# Sequence changes in a minibinder against a MoaD/ThiS family protein

## Target, site and starting design

The target is a MoaD/ThiS family protein from Thermodesulfobacteriota, and the sequence shown may be one domain of it. Proteins of this family are small sulfur carriers that end in a Gly-Gly tail.

Target sequence: MAVTVAFHGFPEVRRAAGTTAFRLEPDPPTLGALLEALRERGVPVGERLLSPEGHIQDTVQVIRNGEEWLARDRPDTPLRPGDEITFLFMMAGG

The site combines a greasy surface with a charged edge. Strands supply His8, Ile63, Trp69, Thr86, Leu88 and Phe89, along with the polar or acidic Gln61, Glu67 and Glu84. Pro11 sits in a helix, while Gly9, Phe10, Arg48, Asn65, Gly66, Arg72, Met90, Met91, Gly93 and Gly94 lie in loops.

The binder is a helical minibinder of 78 residues, and its first two helices make the contacts.

Starting design: SKSKALKILIKASSLAYESGAYEQFKEFSAIILEFKKKGSVKEKKILEALEKAKDFFKEMGEEEELKEVEELIKELRQ

Here is the predicted structure of the unmutated complex.
């Protein structure tokens, strides 16, 4: 069960990995497991994506399939095969 | 086409941020937030934002993104 992650506004990811898109298989298929899969893969998102406590920063928009915003604080949000999850950095203030 | 427009604006916003074009970054971010808050954005406003993205991609030499946005603008104006 594959999910694609795309990073926008995270130049440190492109610099370190040579790409800003990743194919992952979170198990269970949830937003929280997706974040753990990113960590296990060693994707260098750092503090701009995740707080030290593992929460998605409030400067980051989480968008499914280019149309649906997902709540940052709902790690049990189910994901579907073929979903594209975008992490978009925007200015603080939202 | 709403999804297509949002994806293009995300690319424009990301490029603006990474290039230090912070005025454009703020402009693109504002329209992206309208998609979030309102659930939809009027076609005229979408076209205005896409024209700004087009100009920005041209200035930055982003040929693939430029072709993509030009094609969508043509589609929406039909």
């Amino acid at each position: 069960m594959a999910v694609t992650v795309a990073f926008h506004g995270f130049p440190e990811v492109r610099r370190a990995a040579g790409t800003t898109a990743f194919r992952l298989e979170p198990d269970p298929p949830t937003l929280g497991a997706l974040l753990e899969a990113l960590r296990e893969r060693g994707v260098p998102v750092g503090e701009r994506l995740l707080s030290p406590e593992g929460h998605i920063q409030d400067t980051v928009q989480v968008i499914r399939n280019g149309e649906e915003w997902l709540a940052r604080d709902r790690p049990d949000t189910p994901l579907r095969p073929g979903d594209e999850i975008t992490f978009l950095f925007m200015m603080a203030g939202g | 086409s709403k999804s297509k427009a949002l994806k293009i604006l995300i690319k424009a916003s990301s490029l603006a941020y990474e290039s230090g074009a912070y005025e454009q970054f703020k402009e693109f971010s504002a329209i992206i937030l309208e998609f979030k808050k309102k659930g939809s954005v009027k076609e005229k406003k979408i076209l205005e934002a896409l024209e700004k993205a087009k100009d920005f991609f041209k200035e930055m030499g982003e040929e693939e993104e430029l072709k993509e946005v030009e094609e969508l603008i043509k589609e929406l104006r039909q």

In the starting model, binder Ile10 rests against target His8 and Leu88, and binder Phe25 covers Phe89, Met90 and Met91. Binder Lys7 forms a salt bridge with Glu84, and binder Lys36 hydrogen-bonds to Gln61. Each round below modifies the best design so far, called the template. All structures are models, and whether each change helps or hurts binding is a computed prediction that no experiment has confirmed.

## Round 1: leucine in place of Ile32

Leucine replaces Ile32 on the binder's second helix. The variant ranks better than the starting design and becomes the template. Ile32 touches target Trp69, Leu88 and Met90; Leu32 keeps only Met90 in the model. Nearby, binder Ile10 gains Ile63 and binder Ser29 gains a hydrogen bond to the backbone of Met91. Both side chains are greasy and equal in size, so the contacts alone do not clearly explain the gain.

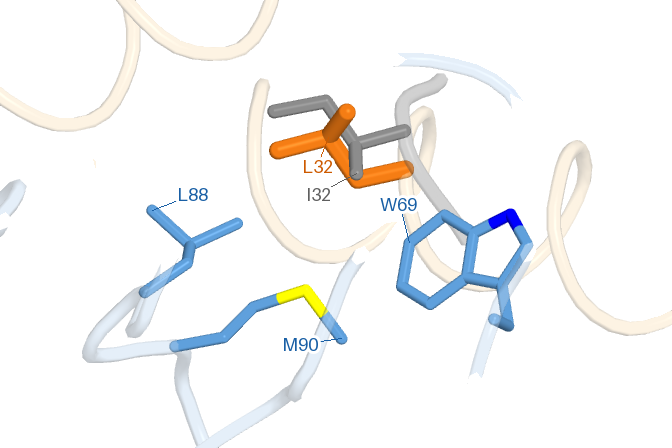
Leucine in place of Ile32, with the old side chain gray, the new one orange and target residues Trp69, Leu88 and Met90 blue. Only one of the repeated predictions is pictured each time, with dashes for its possible hydrogen bonds; the description keeps to bonds found in a majority of the models.

## Round 2: lysine in place of Leu33

Lysine replaces Leu33, also on the second helix. Predicted binding is essentially unchanged, and the template stays as it is. Leu33 lies against target Met90 and Gly94, and Lys33 touches the same two residues. Lysine's long carbon chain can probably stand in for leucine here, leaving little to separate the two.

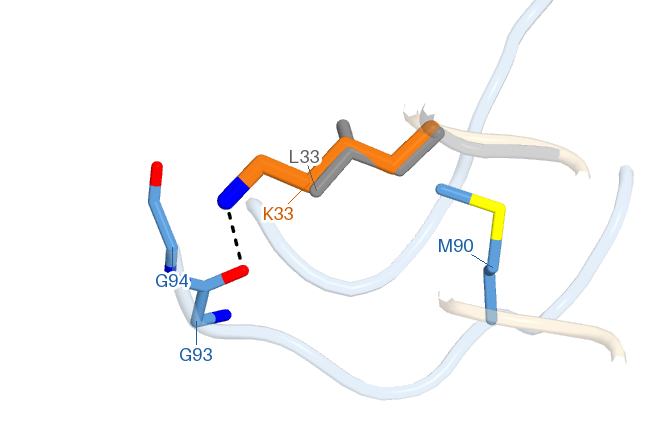
Lysine in place of Leu33, near target residues Met90, Gly93 and Gly94.

## Round 3: arginine in place of Phe25

Arginine replaces Phe25 on the second helix. By the score the variant is inferior, and the template is kept. Phe25 covers target Phe89, Met90 and Met91, whereas Arg25 holds no lasting contact with the target. Binder Glu18 also loses its contacts with Gly9 and Pro11. The likely reason is that the aromatic surface is lost and the arginine finds no partner to replace it.

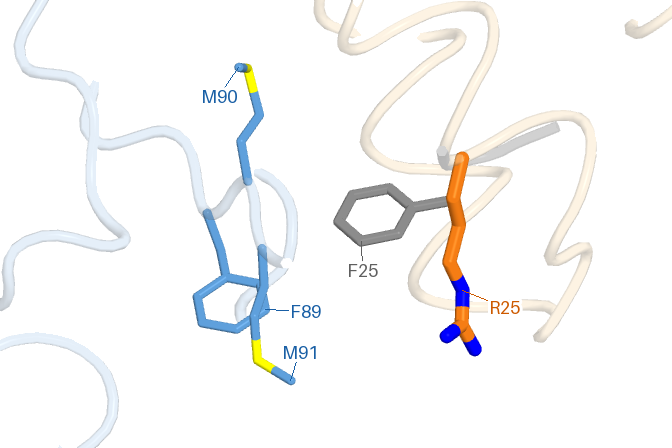
Arginine in place of Phe25, near target residues Phe89, Met90 and Met91.

## Round 4: glycine in place of Glu18

Glycine replaces Glu18 on the first helix. Computed binding goes down, so the change is dropped. In the template, Glu18 hydrogen-bonds to the backbone of target Gly9 and lies against Gly9 and Pro11. Glycine has no side chain to do either, which probably accounts for the loss, even though neighboring Tyr17 picks up Pro11 and Arg48.

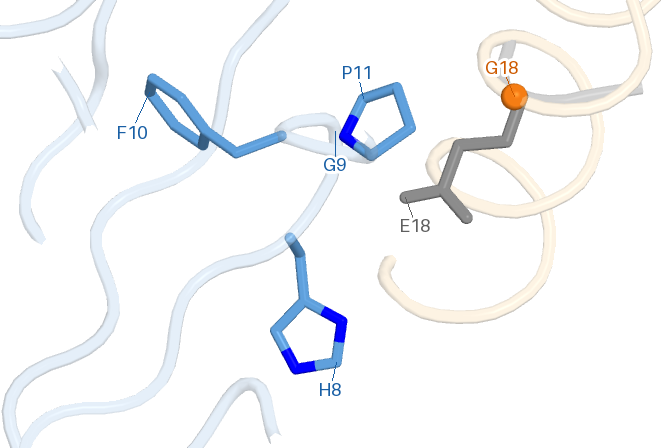
Glycine in place of Glu18, near target residues His8, Gly9, Phe10 and Pro11.

## Round 5: valine in place of Leu6

Valine replaces Leu6 on the first helix. The variant ranks worse and is not carried forward. Leu6 reaches both Gly66 and Trp69 on the target, but Val6 keeps only Gly66. Valine is greasy too, but smaller, and the lost contact with the tryptophan is a plausible cause.

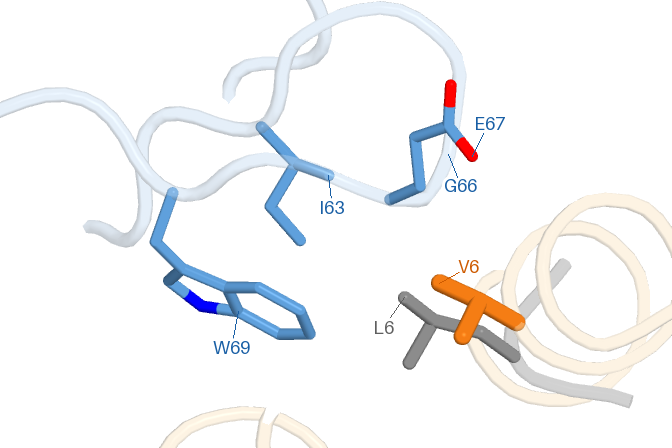
Valine in place of Leu6, near target residues Ile63, Gly66, Glu67 and Trp69.

## Round 6: leucine in place of Ser3

Leucine replaces Ser3, near the start of the first helix. Predicted binding is far weaker, and the template stands. Ser3 hydrogen-bonds to the backbone of target Gly66. Leu3 cannot do so, and instead lies against Gly66 and the acidic Glu67. A greasy side chain beside a charged one is a poor match, which may explain much of the drop.

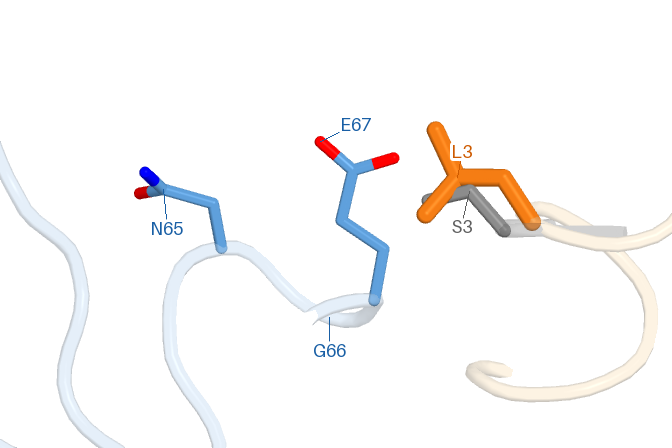
Leucine in place of Ser3, near target residues Asn65, Gly66 and Glu67.

## Round 7: glutamate in place of Phe25

Position 25 changes again, this time from phenylalanine to glutamate. Predicted binding is improved, and Glu25 enters the template. Phe25's broad contact with Phe89, Met90 and Met91 narrows to Met91 alone, but Glu25 adds a hydrogen bond to that residue's backbone. Binder Tyr17 and Tyr22 now touch Met91 as well. The new polar bond probably repays the lost greasy contact, something Arg25 did not manage.

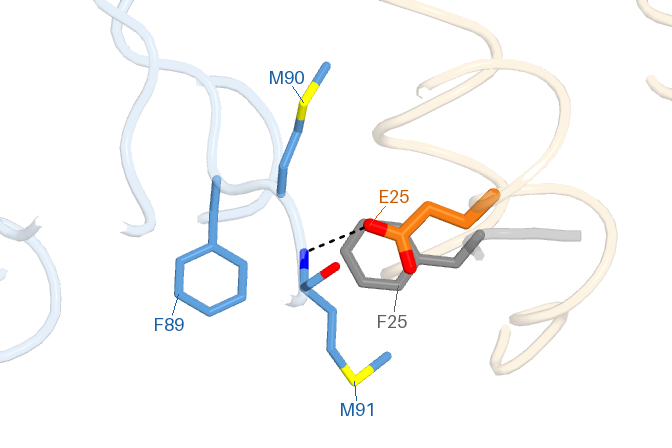
Glutamate in place of Phe25, near target residues Phe89, Met90 and Met91.

## Round 8: serine in place of Ile10 and glutamate in place of Lys11

Two neighbors on the first helix change together: Ile10 to serine and Lys11 to glutamate. The pair ranks far worse and is rejected. Ile10 lies against target His8, Ile63 and Leu88. Ser10 loses Ile63, though it hydrogen-bonds to the backbone of His8 and Phe89, and Glu11 gains a salt bridge with Arg14. The whole binder also shifts on the target. Losing greasy surface at position 10 may be to blame, but the two changes are never separated.

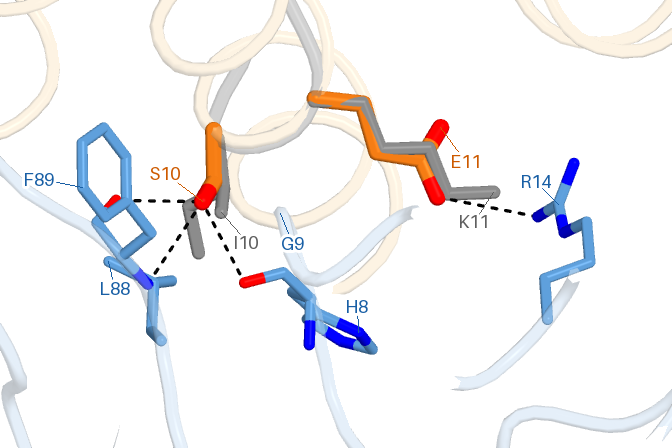
Serine in place of Ile10 and glutamate in place of Lys11, with the old binder laid onto the new pose, near target residues His8, Gly9, Arg14, Leu88 and Phe89.

## Round 9: aspartate in place of Glu25

Aspartate replaces Glu25, keeping the charge but shortening the side chain. Computed binding falls sharply, and Glu25 stays. The hydrogen bond from Glu25 to the backbone of target Met91 disappears, and Asp25 only grazes that residue. Since the charge is the same, reach is the likely difference.

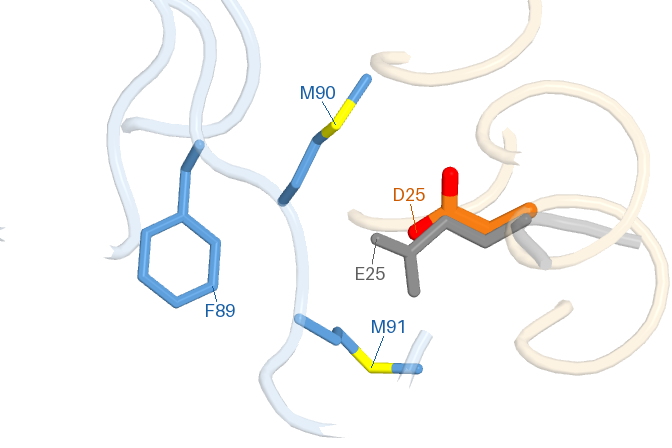
Aspartate in place of Glu25, near target residues Phe89, Met90 and Met91.

## Round 10: glutamate in place of Ser29

Glutamate replaces Ser29 on the second helix. The variant is inferior by the score, and the template is unchanged. Ser29 touches target Met90. Glu29 keeps that contact and adds hydrogen bonds to the backbone of Met91 and Ala92, so the contacts do not explain the result.

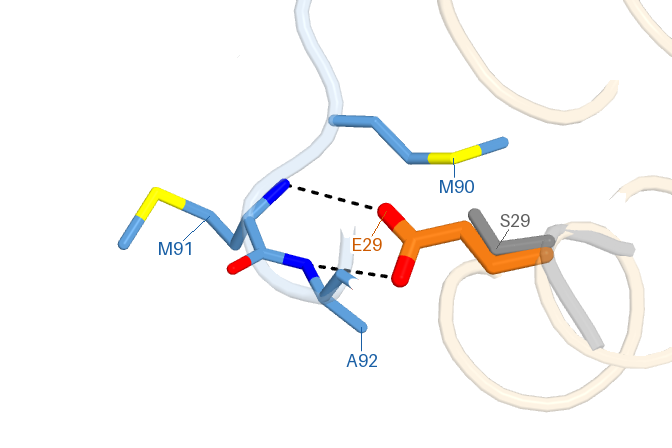
Glutamate in place of Ser29, near target residues Met90, Met91 and Ala92.

## Round 11: asparagine in place of Lys36

Asparagine replaces Lys36 on the second helix. It ranks far worse, and Lys36 is retained. Lys36 hydrogen-bonds to target Gln61 and lies along Trp69. The shorter, uncharged Asn36 still meets Trp69 but loses Gln61, and that lost bond is a reasonable suspect.

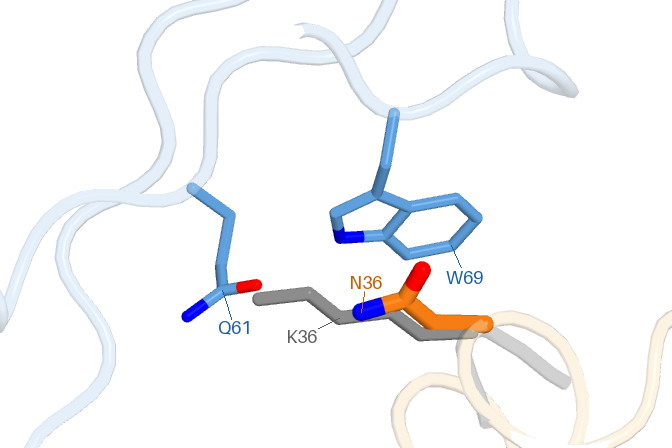
Asparagine in place of Lys36, near target residues Gln61 and Trp69.

## Round 12: aspartate in place of Lys7

Aspartate replaces Lys7 on the first helix, reversing its charge. Predicted binding is reduced, and the change is discarded. Lys7 lies against target Gly66 and forms a salt bridge with Glu84. Asp7 makes no stable contact, presumably because a negative side chain has nothing to gain beside an acidic residue.

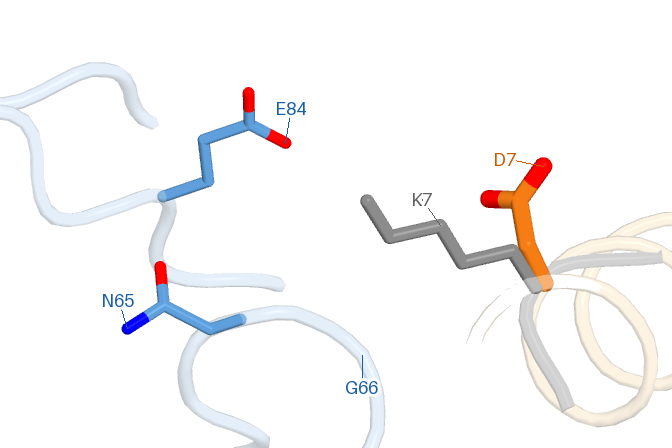
Aspartate in place of Lys7, near target residues Asn65, Gly66 and Glu84.

## Round 13: histidine in place of Tyr17 and aspartate in place of Ser29

Histidine replaces Tyr17 on the first helix while aspartate replaces Ser29 on the second. Together they make predicted binding much weaker, and neither is kept. Tyr17 touches target Gly9, Phe89 and Met91 and hydrogen-bonds to Arg48; His17 keeps only Gly9 and Phe89. Asp29 still meets Met90, as serine does. The smaller ring at position 17 may cost contact, but the pair leaves each share unknown.

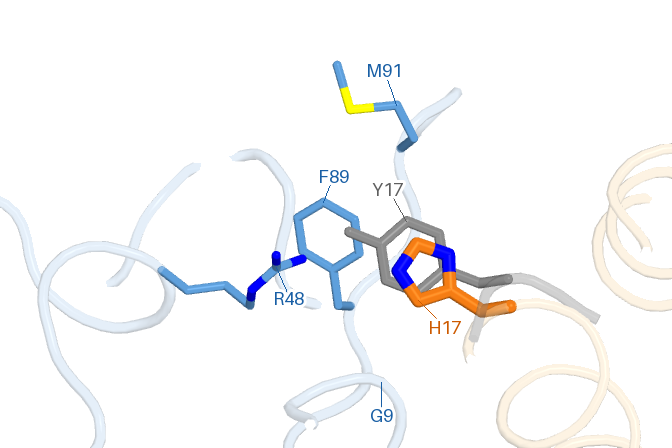
Histidine in place of Tyr17, near target residues Gly9, Arg48, Phe89 and Met91.

## Round 14: proline in place of Ala5

Proline replaces Ala5, early in the first helix. This variant ranks better and becomes the template. Neither Ala5 nor Pro5 touches the target. The differences appear next door, where the backbones of binder Lys2 and Ser3 now hydrogen-bond to target Glu67. Proline restricts the chain, so it may favor this arrangement of the binder's first residues.

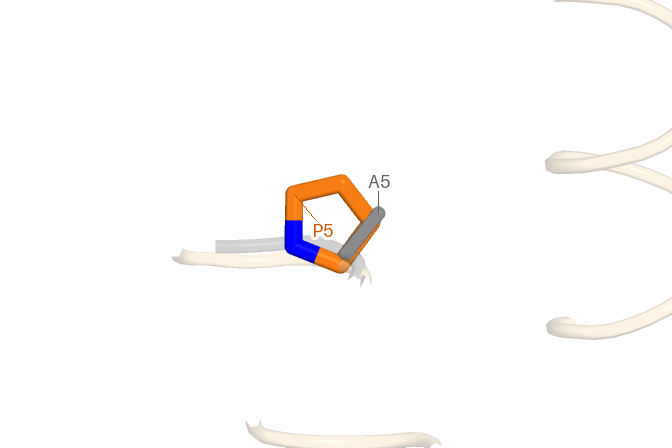
Proline in place of Ala5, with no target residue close enough to be drawn.

## Round 15: glycine in place of Ser14 and aspartate in place of Glu18

Two first-helix residues change at once: Ser14 to glycine and Glu18 to aspartate. The double variant is superior by the score, and both changes are carried forward. Ser14 gives up its hydrogen bond to target His8, leaving Gly14 with only marginal contacts. Asp18 keeps Pro11 but loses Gly9. Elsewhere, binder Lys11 gains His8 and Tyr22 gains Met91. The listed contacts do not clearly account for the gain, nor show which change matters.

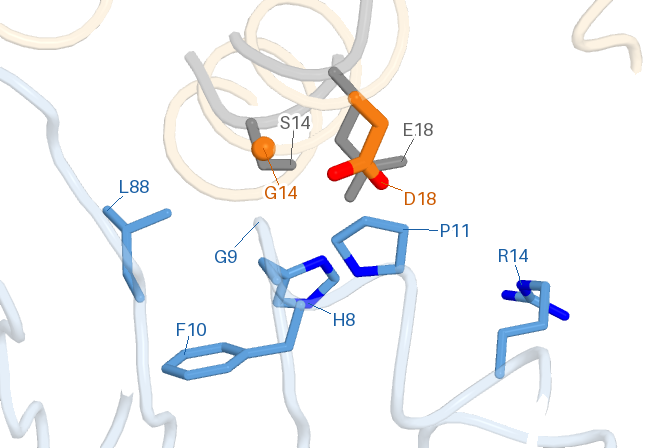
Glycine in place of Ser14 and aspartate in place of Glu18, near target residues His8, Gly9, Phe10, Pro11, Arg14 and Leu88.

## Round 16: methionine in place of Gly14

Methionine replaces Gly14 on the first helix. Predicted binding is far weaker, and Gly14 stays. Gly14 sits close to target His8, Gly9 and Leu88 with little real contact. With Met14, the model no longer settles on a trustworthy arrangement, so its contacts cannot be read. The long side chain may simply be too large for this spot.

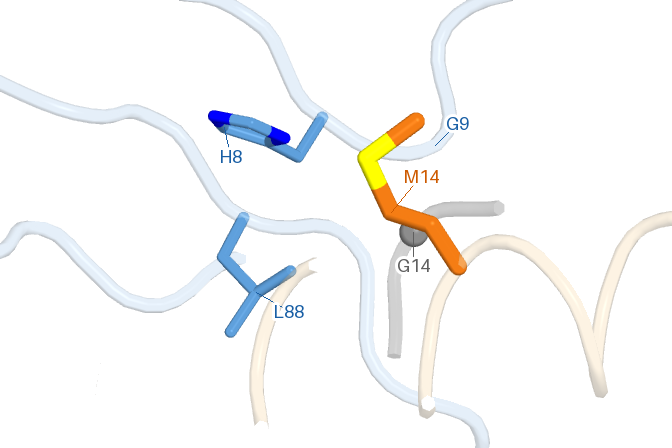
Methionine in place of Gly14, near target residues His8, Gly9 and Leu88.

## The overall best design

The best design is the template from Round 15. It carries Leu32, Glu25, Pro5, Gly14 and Asp18, and ranks far better than the starting design.

Final design: SKSKPLKILIKASGLAYDSGAYEQEKEFSAILLEFKKKGSVKEKKILEALEKAKDFFKEMGEEEELKEVEELIKELRQ

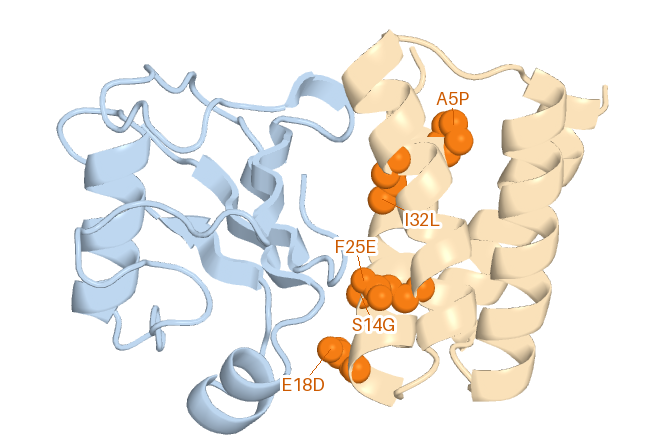
The whole final complex, with the target pale blue, the binder pale orange and the side chains that differ from the start shown as orange spheres.

## What this target wants from a binder

The predictions favor greasy side chains at the center of the interface. Leucine outranks valine at position 6 and isoleucine at position 32, while Ile10 faces His8, Ile63 and Leu88. Serine at position 10 was tried only alongside another change, so the case there is weaker. The same doubt applies to Tyr17, which spans Gly9, Phe89 and Met91. Position 33 accepts leucine or lysine about equally.

Around this center, polar side chains need the right charge and length. Lys7 suits acidic Glu84, and Lys36 suits Gln61 and Trp69. At position 25, glutamate is long enough to bond with the backbone of Met91, while aspartate and arginine are not adequate substitutes. Acidic residues are no general remedy, however: glutamate at position 29 ranks worse than serine.

Where the first helix runs close to the target, the predictions advise against bulk at position 14 and against leucine at position 3, beside Glu67. Position 18 seems to need a side chain, since glycine ranks worse there; aspartate does well, though only in combination with Gly14. Finally, Pro5 suggests that a residue with no target contact can still matter, perhaps by shaping its neighbors.